# A nanobody against a bacterial restriction endonuclease

This site posed a mixed chemical problem. Its helices displayed leucines, isoleucines and tyrosines among acidic and basic side chains, so a binder had to cover hydrophobic surface without stranding nearby charges. The target was a bacterial restriction endonuclease, and the binder a 117-residue nanobody.

Target sequence: MKNYVEKTIIGKVNEMLSRKKKQKFVWNDSIYEDLKIYLSIDERGQLGEEIIYDICKDISGLNIEYDSSVTDNEKGYDIIINNKKVEVKTATITSGSGMFQHEHLEAQRDYDYILFLDIAPNEVFLTLTKKQDVMWRRKKGDPANKTAIHRRPNGDYKCDFTIKHIKNNGIPKFRNFKTSQIKIKQDIINIIKHIL

Starting nanobody: DVQLVESGGGVVQPGGSLRLSCVASGYTSSLLFTGWYRQAPGKEREKVAHIFLRGITYYADSAKGRFTISRDESKNTVYLQMNSLRPEDTAAYYCRAGYIATQKLYWGQGTLVTVSS

Here is the predicted structure of the unmutated complex.
């Protein structure tokens, strides 16, 4: 009786500790620790663009154009890949919800694709979607499991999704997309090749 | 794999200057950042400066205004220019680099800086 009750209590305590550990994202000793701690949201955004450019510039036969000094509203995109205009969004995971939050998406800007670079302490993900496949609003015929992104009062959009959505290959904010965890350079190349 | 080799350490008088170099070799694809860290005897290792990919920099308060981090991409080298050196800058200096294509961090072996009168 006493020994059985003790083992049951220990088992419950271990389950509770495991749940708390799963909700905690520890950045210490991560490759991304300094990015999370020392870079502002804007600096992480610029860095995301530079990462994509740096990888793509070494791919033979790939047309890529990038100028990090241009920020005016006439451009409407961050990078050109294979003659397509690409917007790059970068986020770090929130500790509580496992959410990647992407702000300031513009429906009316002149780009063809959005590339999401989503960073957790020990994992990084790349997601590609066409501008037309973003759920800016629901349309007749959309599946029930697709959800419109949030339109802000100022007219831009917030596009949030979870690490679970990525891992289940079921991001509700996009009609069509390609996503992959990045473990080697080839994983990035495999996503980028879908920019046609 | 990546190897990082520091150089440029030595003995200098207070007020002097040194330039540390961190040369990367091997599979160096997709550098995310390079940072300089130091460890004085009996103390924990502390961050001195970093440079991300194309020039986002950070300096610890103890280094700000005296140290400059820079990158020569053509040489796969990151520099730490240390000016107005003080005895409390005496430490082993280590470079650390992270590569997104491998998801790995690398450390150099360190270079010793001694500032004494």
């Amino acid at each position: 009786m006493k020994n059985y009750v003790e083992k049951t209590i220990i088992g419950k305590v271990n389950e509770m500790l495991s749940r708390k550990k799963k909700q905690k994202f520890v950045w210490n000793d991560s490759i991304y620790e300094d990015l999370k701690i020392y870079l502002s949201i804007d600096e992480r955004g610029q860095l995301g663009e530079e990462i994509i450019y740096d990888i793509c510039k070494d791919i033979s036969g790939l047309n890529i154009e990038y100028d990090s000094s241009v920020t005016d509203n006439e451009k409407g995109y961050d990078i050109i890949i294979n003659n397509k205009k690409v917007e790059v969004k970068t986020a770090t995971i929130t500790s509580g919800s496992g959410m990647f939050q992407h702000e300031h998406l513009e429906a009316q800007r002149d780009y063809d694709y959005i590339l999401f670079l989503d960073i957790a302490p020990n994992e990084v993900f790349l997601t590609l979607t066409k501008k037309q496949d973003v759920m800016w609003r629901r349309k007749k015929g959309d599946p029930a499991n697709k959800t419109a992104i949030h339109r802000r009062p100022n007219g831009d959009y917030k596009c949030d999704f979870t690490i679970k959505h990525i891992k289940n290959n079921g991001i509700p904010k996009f009609r069509n997309f390609k996503t992959s965890q990045i473990k080697i350079k080839q994983d990035i190349i495999n996503i980028i090749k879908h920019i046609l | 794999d990546v190897q990082l080799v520091e150089s440029g350490g030595g003995v200098v008088q207070p007020g002097g200057s040194l330039r540390l170099s961190c040369v990367a070799s091997g599979y160096t694809s997709s550098l995310l950042f390079t940072g300089w860290y130091r460890q004085a005897p009996g103390k924990e290792r502390e961050k001195v400066a970093h440079i991300f990919l194309r020039g986002i920099t950070y300096y610890a308060d103890s280094a700000k205004g005296r140290f400059t981090i820079s990158r020569d991409e053509s040489k796969n080298t990151v520099y730490l220019q240390m000016n107005s050196l003080r005895p409390e800058d005496t430490a082993a200096y280590y470079c650390r680099a992270g590569y997104i294509a491998t998801q790995k961090l690398y450390w150099g072996q360190g270079t010793l800086v001694t500032v004494s009168s």

Nothing was measured in the laboratory: all structures and outcomes were computed. Numbering runs sequentially along each chain and follows no antibody scheme. Every substitution was made in the binder, and each step was compared with the reference, the best design up to that point.

## 1. L31W + R54Y

L31W + R54Y was predicted to weaken binding. In CDR1, Leu31 had only grazed the target's Asp54, and tryptophan found no lasting partner. In CDR2, tyrosine kept Arg54's contact with target Glu50, added Gln46 and removed a positive charge near Lys57. That apparent relief did not pay, perhaps because arginine better suited the neighbouring acids.

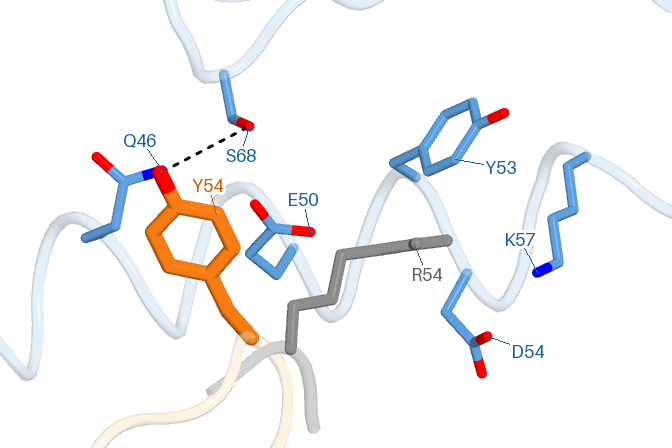
R54Y beside target Gln46, Glu50, Asp54 and Lys57, with the old side chain gray, the new one orange and target residues blue. The close-ups each come from a single predicted structure, whose polar contacts are dashed; the discussion ignores those that don't recur across predictions.

## 2. F52L + L53S

With F52L + L53S, computed binding came out far weaker. In CDR2, Phe52 had rested against the target's Asp34, Leu35, Leu39 and Leu47, and Leu53 against its Glu50 and Ile51. The variant could not be placed on the target with confidence. Shrinking both side chains probably removed too much hydrophobic support.

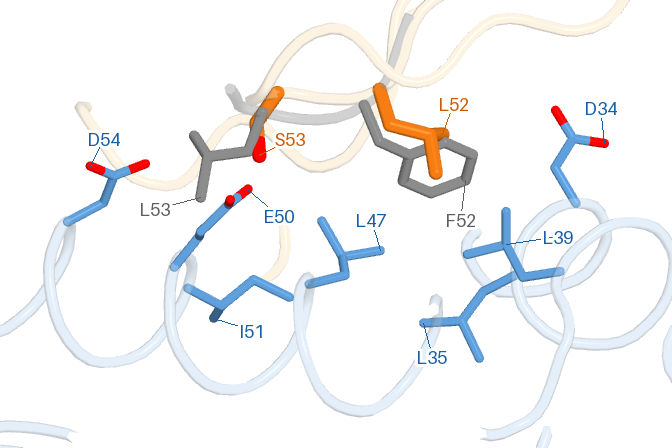
F52L + L53S with target Leu35, Leu39, Leu47, Glu50 and Ile51.

## 3. L32F + L53F

Once L32F + L53F was present, the modelled hold loosened sharply. CDR1's Leu32 had nestled among the target's Ile31, Tyr32, Leu47 and Ile51, whereas phenylalanine reached only Ile31. Binder Phe53 met target Leu47 and Glu50 but lost Ile51. The rigid rings were probably too bulky to seat together.

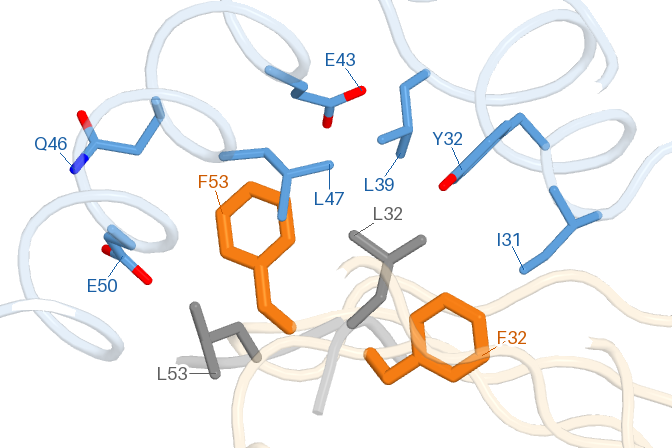
L32F + L53F with target Ile31, Tyr32, Leu47 and Glu50.

## 4. L53G + G55S

The predicted consequence of L53G + G55S was a gain, and the pair was carried forward. Glycine gave up Leu53's packing and merely brushed the target's Leu47 and Glu50. Ser55 lightly met target Gln46, where glycine had had no steady partner.

Elsewhere, binder Tyr27 reached target Lys185, Lys47 hydrogen-bonded to target Tyr38, and His50 formed a backbone hydrogen bond with target Tyr4. Removing bulk may have let CDR2 settle differently, although neither substitution was tested alone.

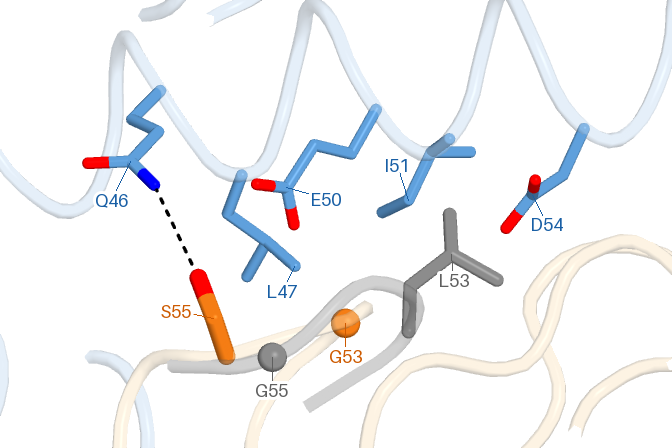
L53G + G55S with target Gln46, Leu47, Glu50 and Ile51.

## 5. T102D + Q103L

The affinity predicted for T102D + Q103L trailed that of the reference. In CDR3, position 102 stayed at the fringe of target Lys183, and aspartate formed no salt bridge. Leu103 still touched target Tyr32 but could not make glutamine's hydrogen bond. Losing that bond, along with those from binder His50 to target Tyr4, plausibly explained the decline.

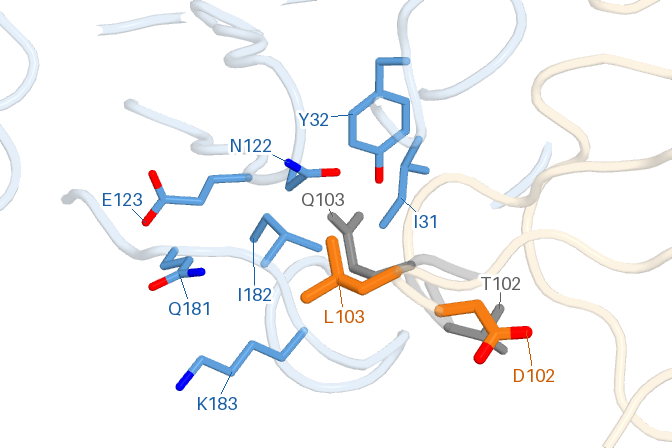
T102D + Q103L with target Ile31, Tyr32 and Lys183.

## 6. Y58H + Y59R

Y58H + Y59R was computed to be about neutral. CDR2's Tyr58 had touched the target's Lys2, Tyr4, Tyr38 and Leu39 and hydrogen-bonded to Lys2, Tyr4, Tyr38 and Glu43. Histidine kept only the Tyr38 interactions, and Arg59 lost tyrosine's contact with target Met1. The target's N-terminal segment seemed to contribute less than its contacts suggested.

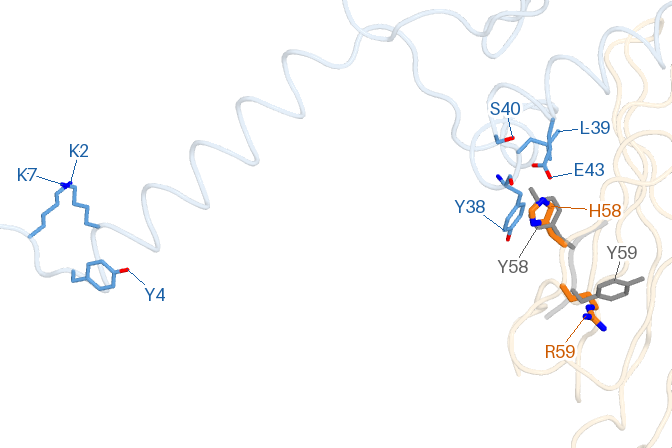
Y58H + Y59R with target Lys2, Tyr4, Tyr38 and Glu43.

## 7. F33N + Y58N

With F33N + Y58N, predicted binding came out about equal to the reference. CDR1's position 33 remained marginal beside target Asp34, while Asn58 retained only packing against target Tyr38. A new salt bridge from binder Arg96 to target Asp34 may have offset the losses.

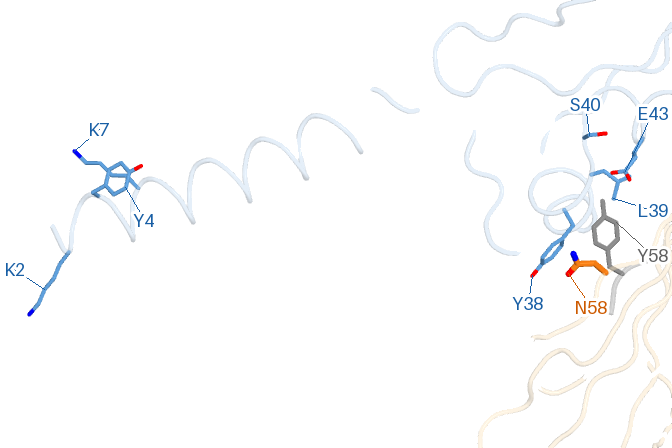
Y58N with target Lys2, Tyr4, Tyr38 and Glu43.

## 8. L31F + Y58F

Under L31F + Y58F, the modelled grip held steady. Phe58 preserved the ring's packing but lost the hydrogen bonds to the target's Lys2, Glu43 and Tyr38, suggesting that the hydroxyl was dispensable. Binder Ser30 and Phe31 gained backbone hydrogen bonds with target Asp54, while Arg71 lost its salt bridge to that residue.

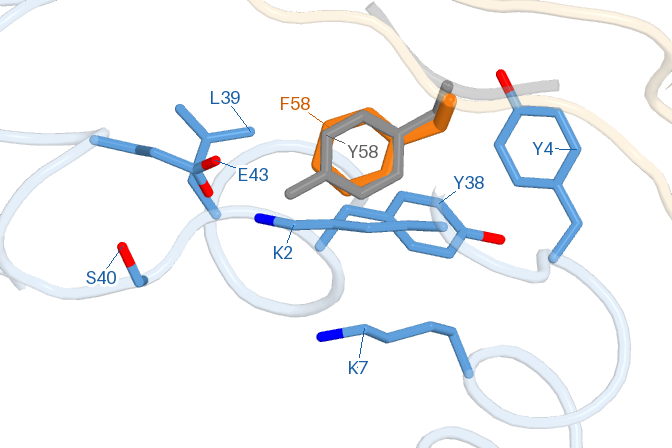
Y58F with target Lys2, Tyr4, Tyr38, Leu39 and Glu43.

## 9. F52M + A101Y

F52M + A101Y made little difference to predicted binding. Methionine, long and flexible, reproduced Phe52's contacts with the target's Asp34, Leu35, Leu39 and Leu47. In CDR3, Tyr101 extended alanine's contact with target Lys185 to Ile184 and Ile188. Binder Tyr27 and Ser30 lost their packing, however, possibly cancelling any benefit.

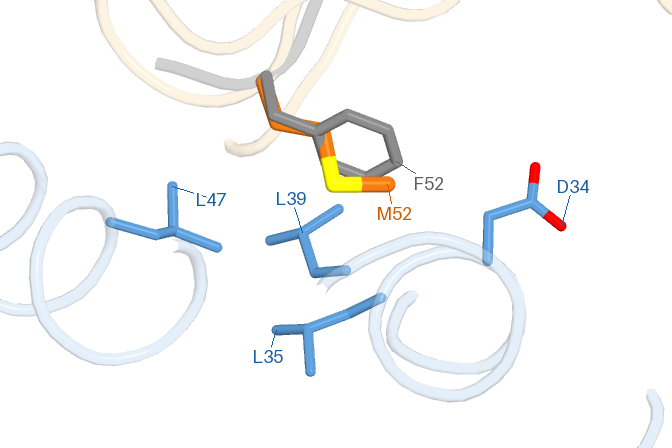
F52M with target Asp34, Leu35, Leu39 and Leu47.

## 10. L32V + L105E

The computed affinity of L32V + L105E exceeded that of the reference, and both substitutions were kept. Leu32 had by then lain against the target's Tyr32 and Leu35; the shorter valine touched these, Leu47 and Ile51 only lightly. CDR3's Glu105 kept leucine's contact with target Ile31.

Binder Arg96 gained a salt bridge to target Asp34, and Ile100 reached target Leu117. A smaller residue at 32 may have helped CDR3 settle, but the credit belonged to the pair.

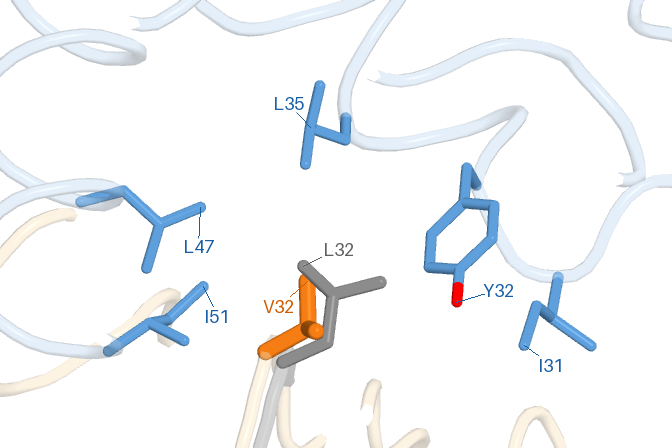
L32V with target Tyr32, Leu35, Leu47 and Ile51.

## 11. F52L + T57K

F52L + T57K produced a large predicted loss. Leu52 still reached the target's Asp34 and Leu39 but lost Leu35 and Leu47. Neither threonine nor lysine at CDR2 position 57 had a steady partner. Together with steps 2 and 9, this suggested that leucine lacked the reach to span the hydrophobic patch, though F52L was never isolated.

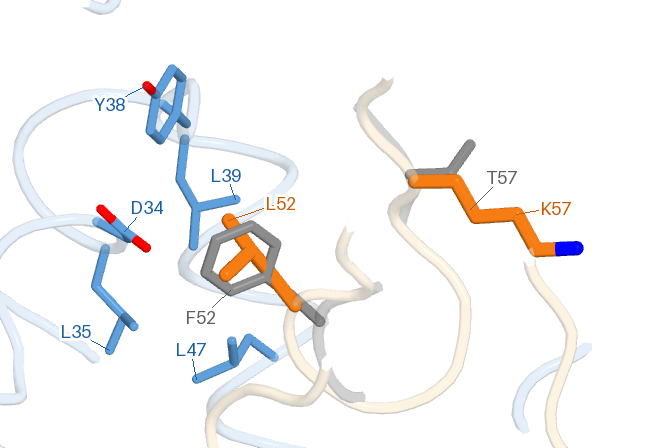
F52L + T57K with target Asp34, Leu35, Leu39 and Leu47.

## 12. S30K + R54K

With S30K + R54K, modelled binding came out far weaker. Lys30 turned serine's contact with target Ile55 into glancing encounters. Arg54 had by then lain along the target's Glu50 and Tyr53 and formed a salt bridge with its Asp54; lysine kept only a backbone hydrogen bond with Glu50. Binder Arg71 also lost its bridge. Charge alone apparently could not replace arginine's flat guanidinium group.

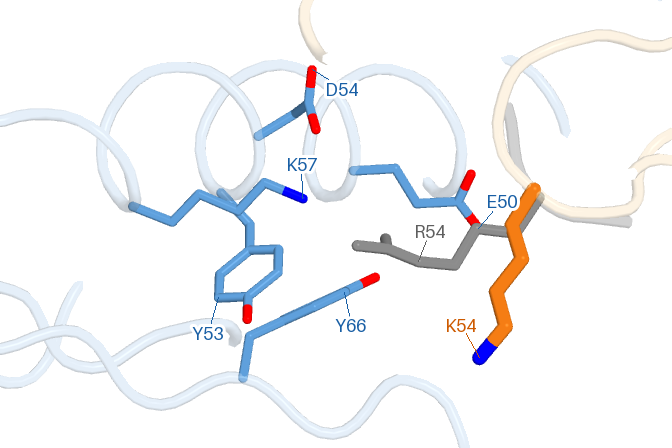
R54K with target Glu50, Tyr53, Asp54 and Lys57.

## 13. V32M + K104N

Given V32M + K104N, the predicted hold loosened. Met32 pressed more firmly than valine against the target's Tyr32 and Leu35, while position 104 stayed marginal beside target Ile31. CDR3 lost the contact from Ala101 to target Lys185 and the hydrogen bond from Gln103 to target Tyr32. Extra bulk at 32 may have displaced that loop.

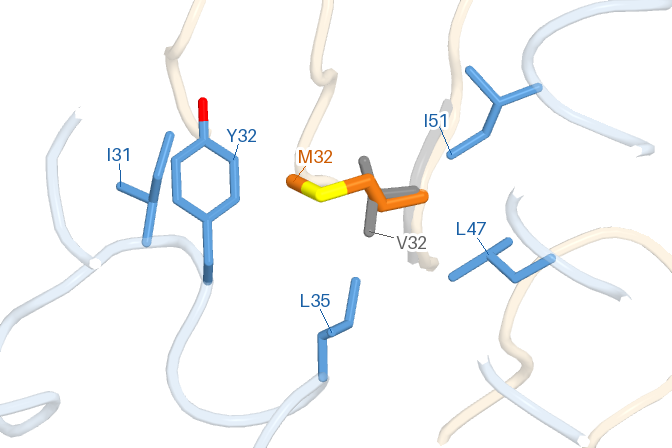
V32M with target Tyr32, Leu35, Leu47 and Ile51.

## 14. F33Y + Y59F

F33Y + Y59F left computed binding essentially unchanged. Tyr33 added a hydrogen bond to the backbone of target Ile31. Phe59 kept its contact with target Met1 and its backbone pairing with Tyr4, and added pairing with Lys2. These peripheral bonds perhaps gained little over bonds to water.

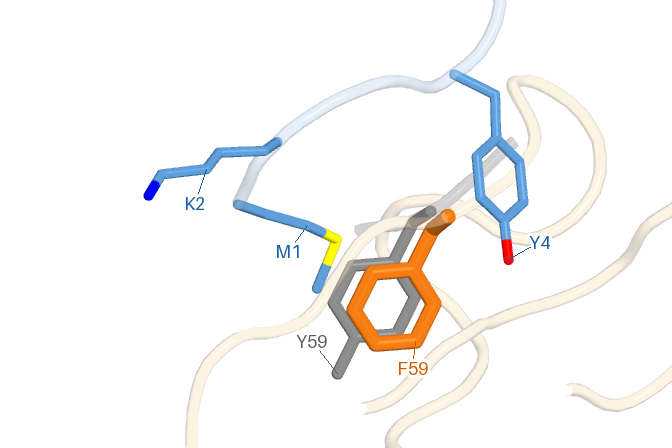
Y59F with target Met1, Lys2 and Tyr4.

## 15. Y27K + G53K

The affinity expected from Y27K + G53K fell short of the reference. In CDR1, Lys27 lost tyrosine's contact with target Lys185, possibly through repulsion. Lys53 added packing against the target's Leu47, Glu50 and Ile51 and a salt bridge to its Asp54. However, binder Arg71 lost its own bridge there, and Tyr58 lost hydrogen bonds. The new lysine may simply have displaced existing interactions.

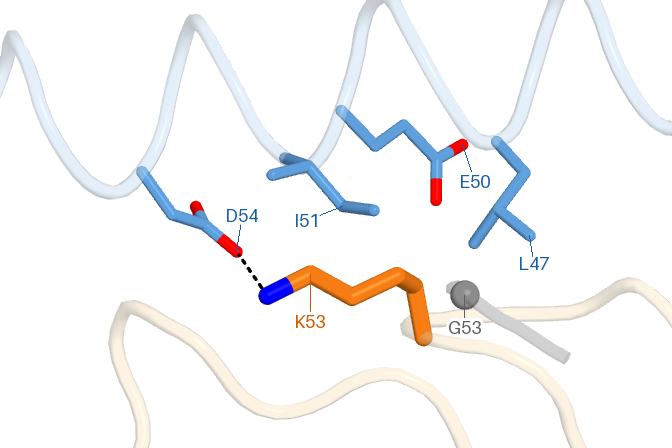
G53K with target Leu47, Glu50, Ile51 and Asp54.

## What the predictions favored

The best design came from step 10 and carried L32V + L53G + G55S + L105E. It was predicted to bind far better than the start, with a confidently modelled interface.

Final nanobody: DVQLVESGGGVVQPGGSLRLSCVASGYTSSLVFTGWYRQAPGKEREKVAHIFGRSITYYADSAKGRFTISRDESKNTVYLQMNSLRPEDTAAYYCRAGYIATQKEYWGQGTLVTVSS

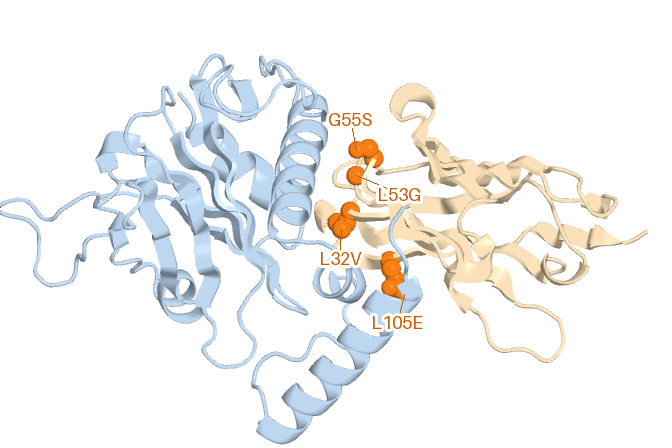
The final complex, with the target pale blue, the binder pale orange and side chains that differ from the start as orange spheres.

Because substitutions came in pairs, preferences at single positions remained inferences. The predictions favored phenylalanine or methionine at binder position 52, spanning the target's Leu35, Leu39 and Leu47. They favored small residues nearby: valine at 32, and glycine at 53 together with serine at 55, which finally hydrogen-bonded to target Gln46.

Around that core, the preferred design placed Arg54 and Arg71 against target Asp54, and Lys47 and Arg96 against target Asp34. Its Tyr27 lay against target Lys185, while Ile100 and Gln103 engaged target Tyr32 through packing and a hydrogen bond, respectively. Binder positions 33, 58 and 59 tolerated varied side chains.

The models argued against leucine at 52, added bulk at 32 or 53, replacing Arg54, and giving up the hydrogen bond at 103.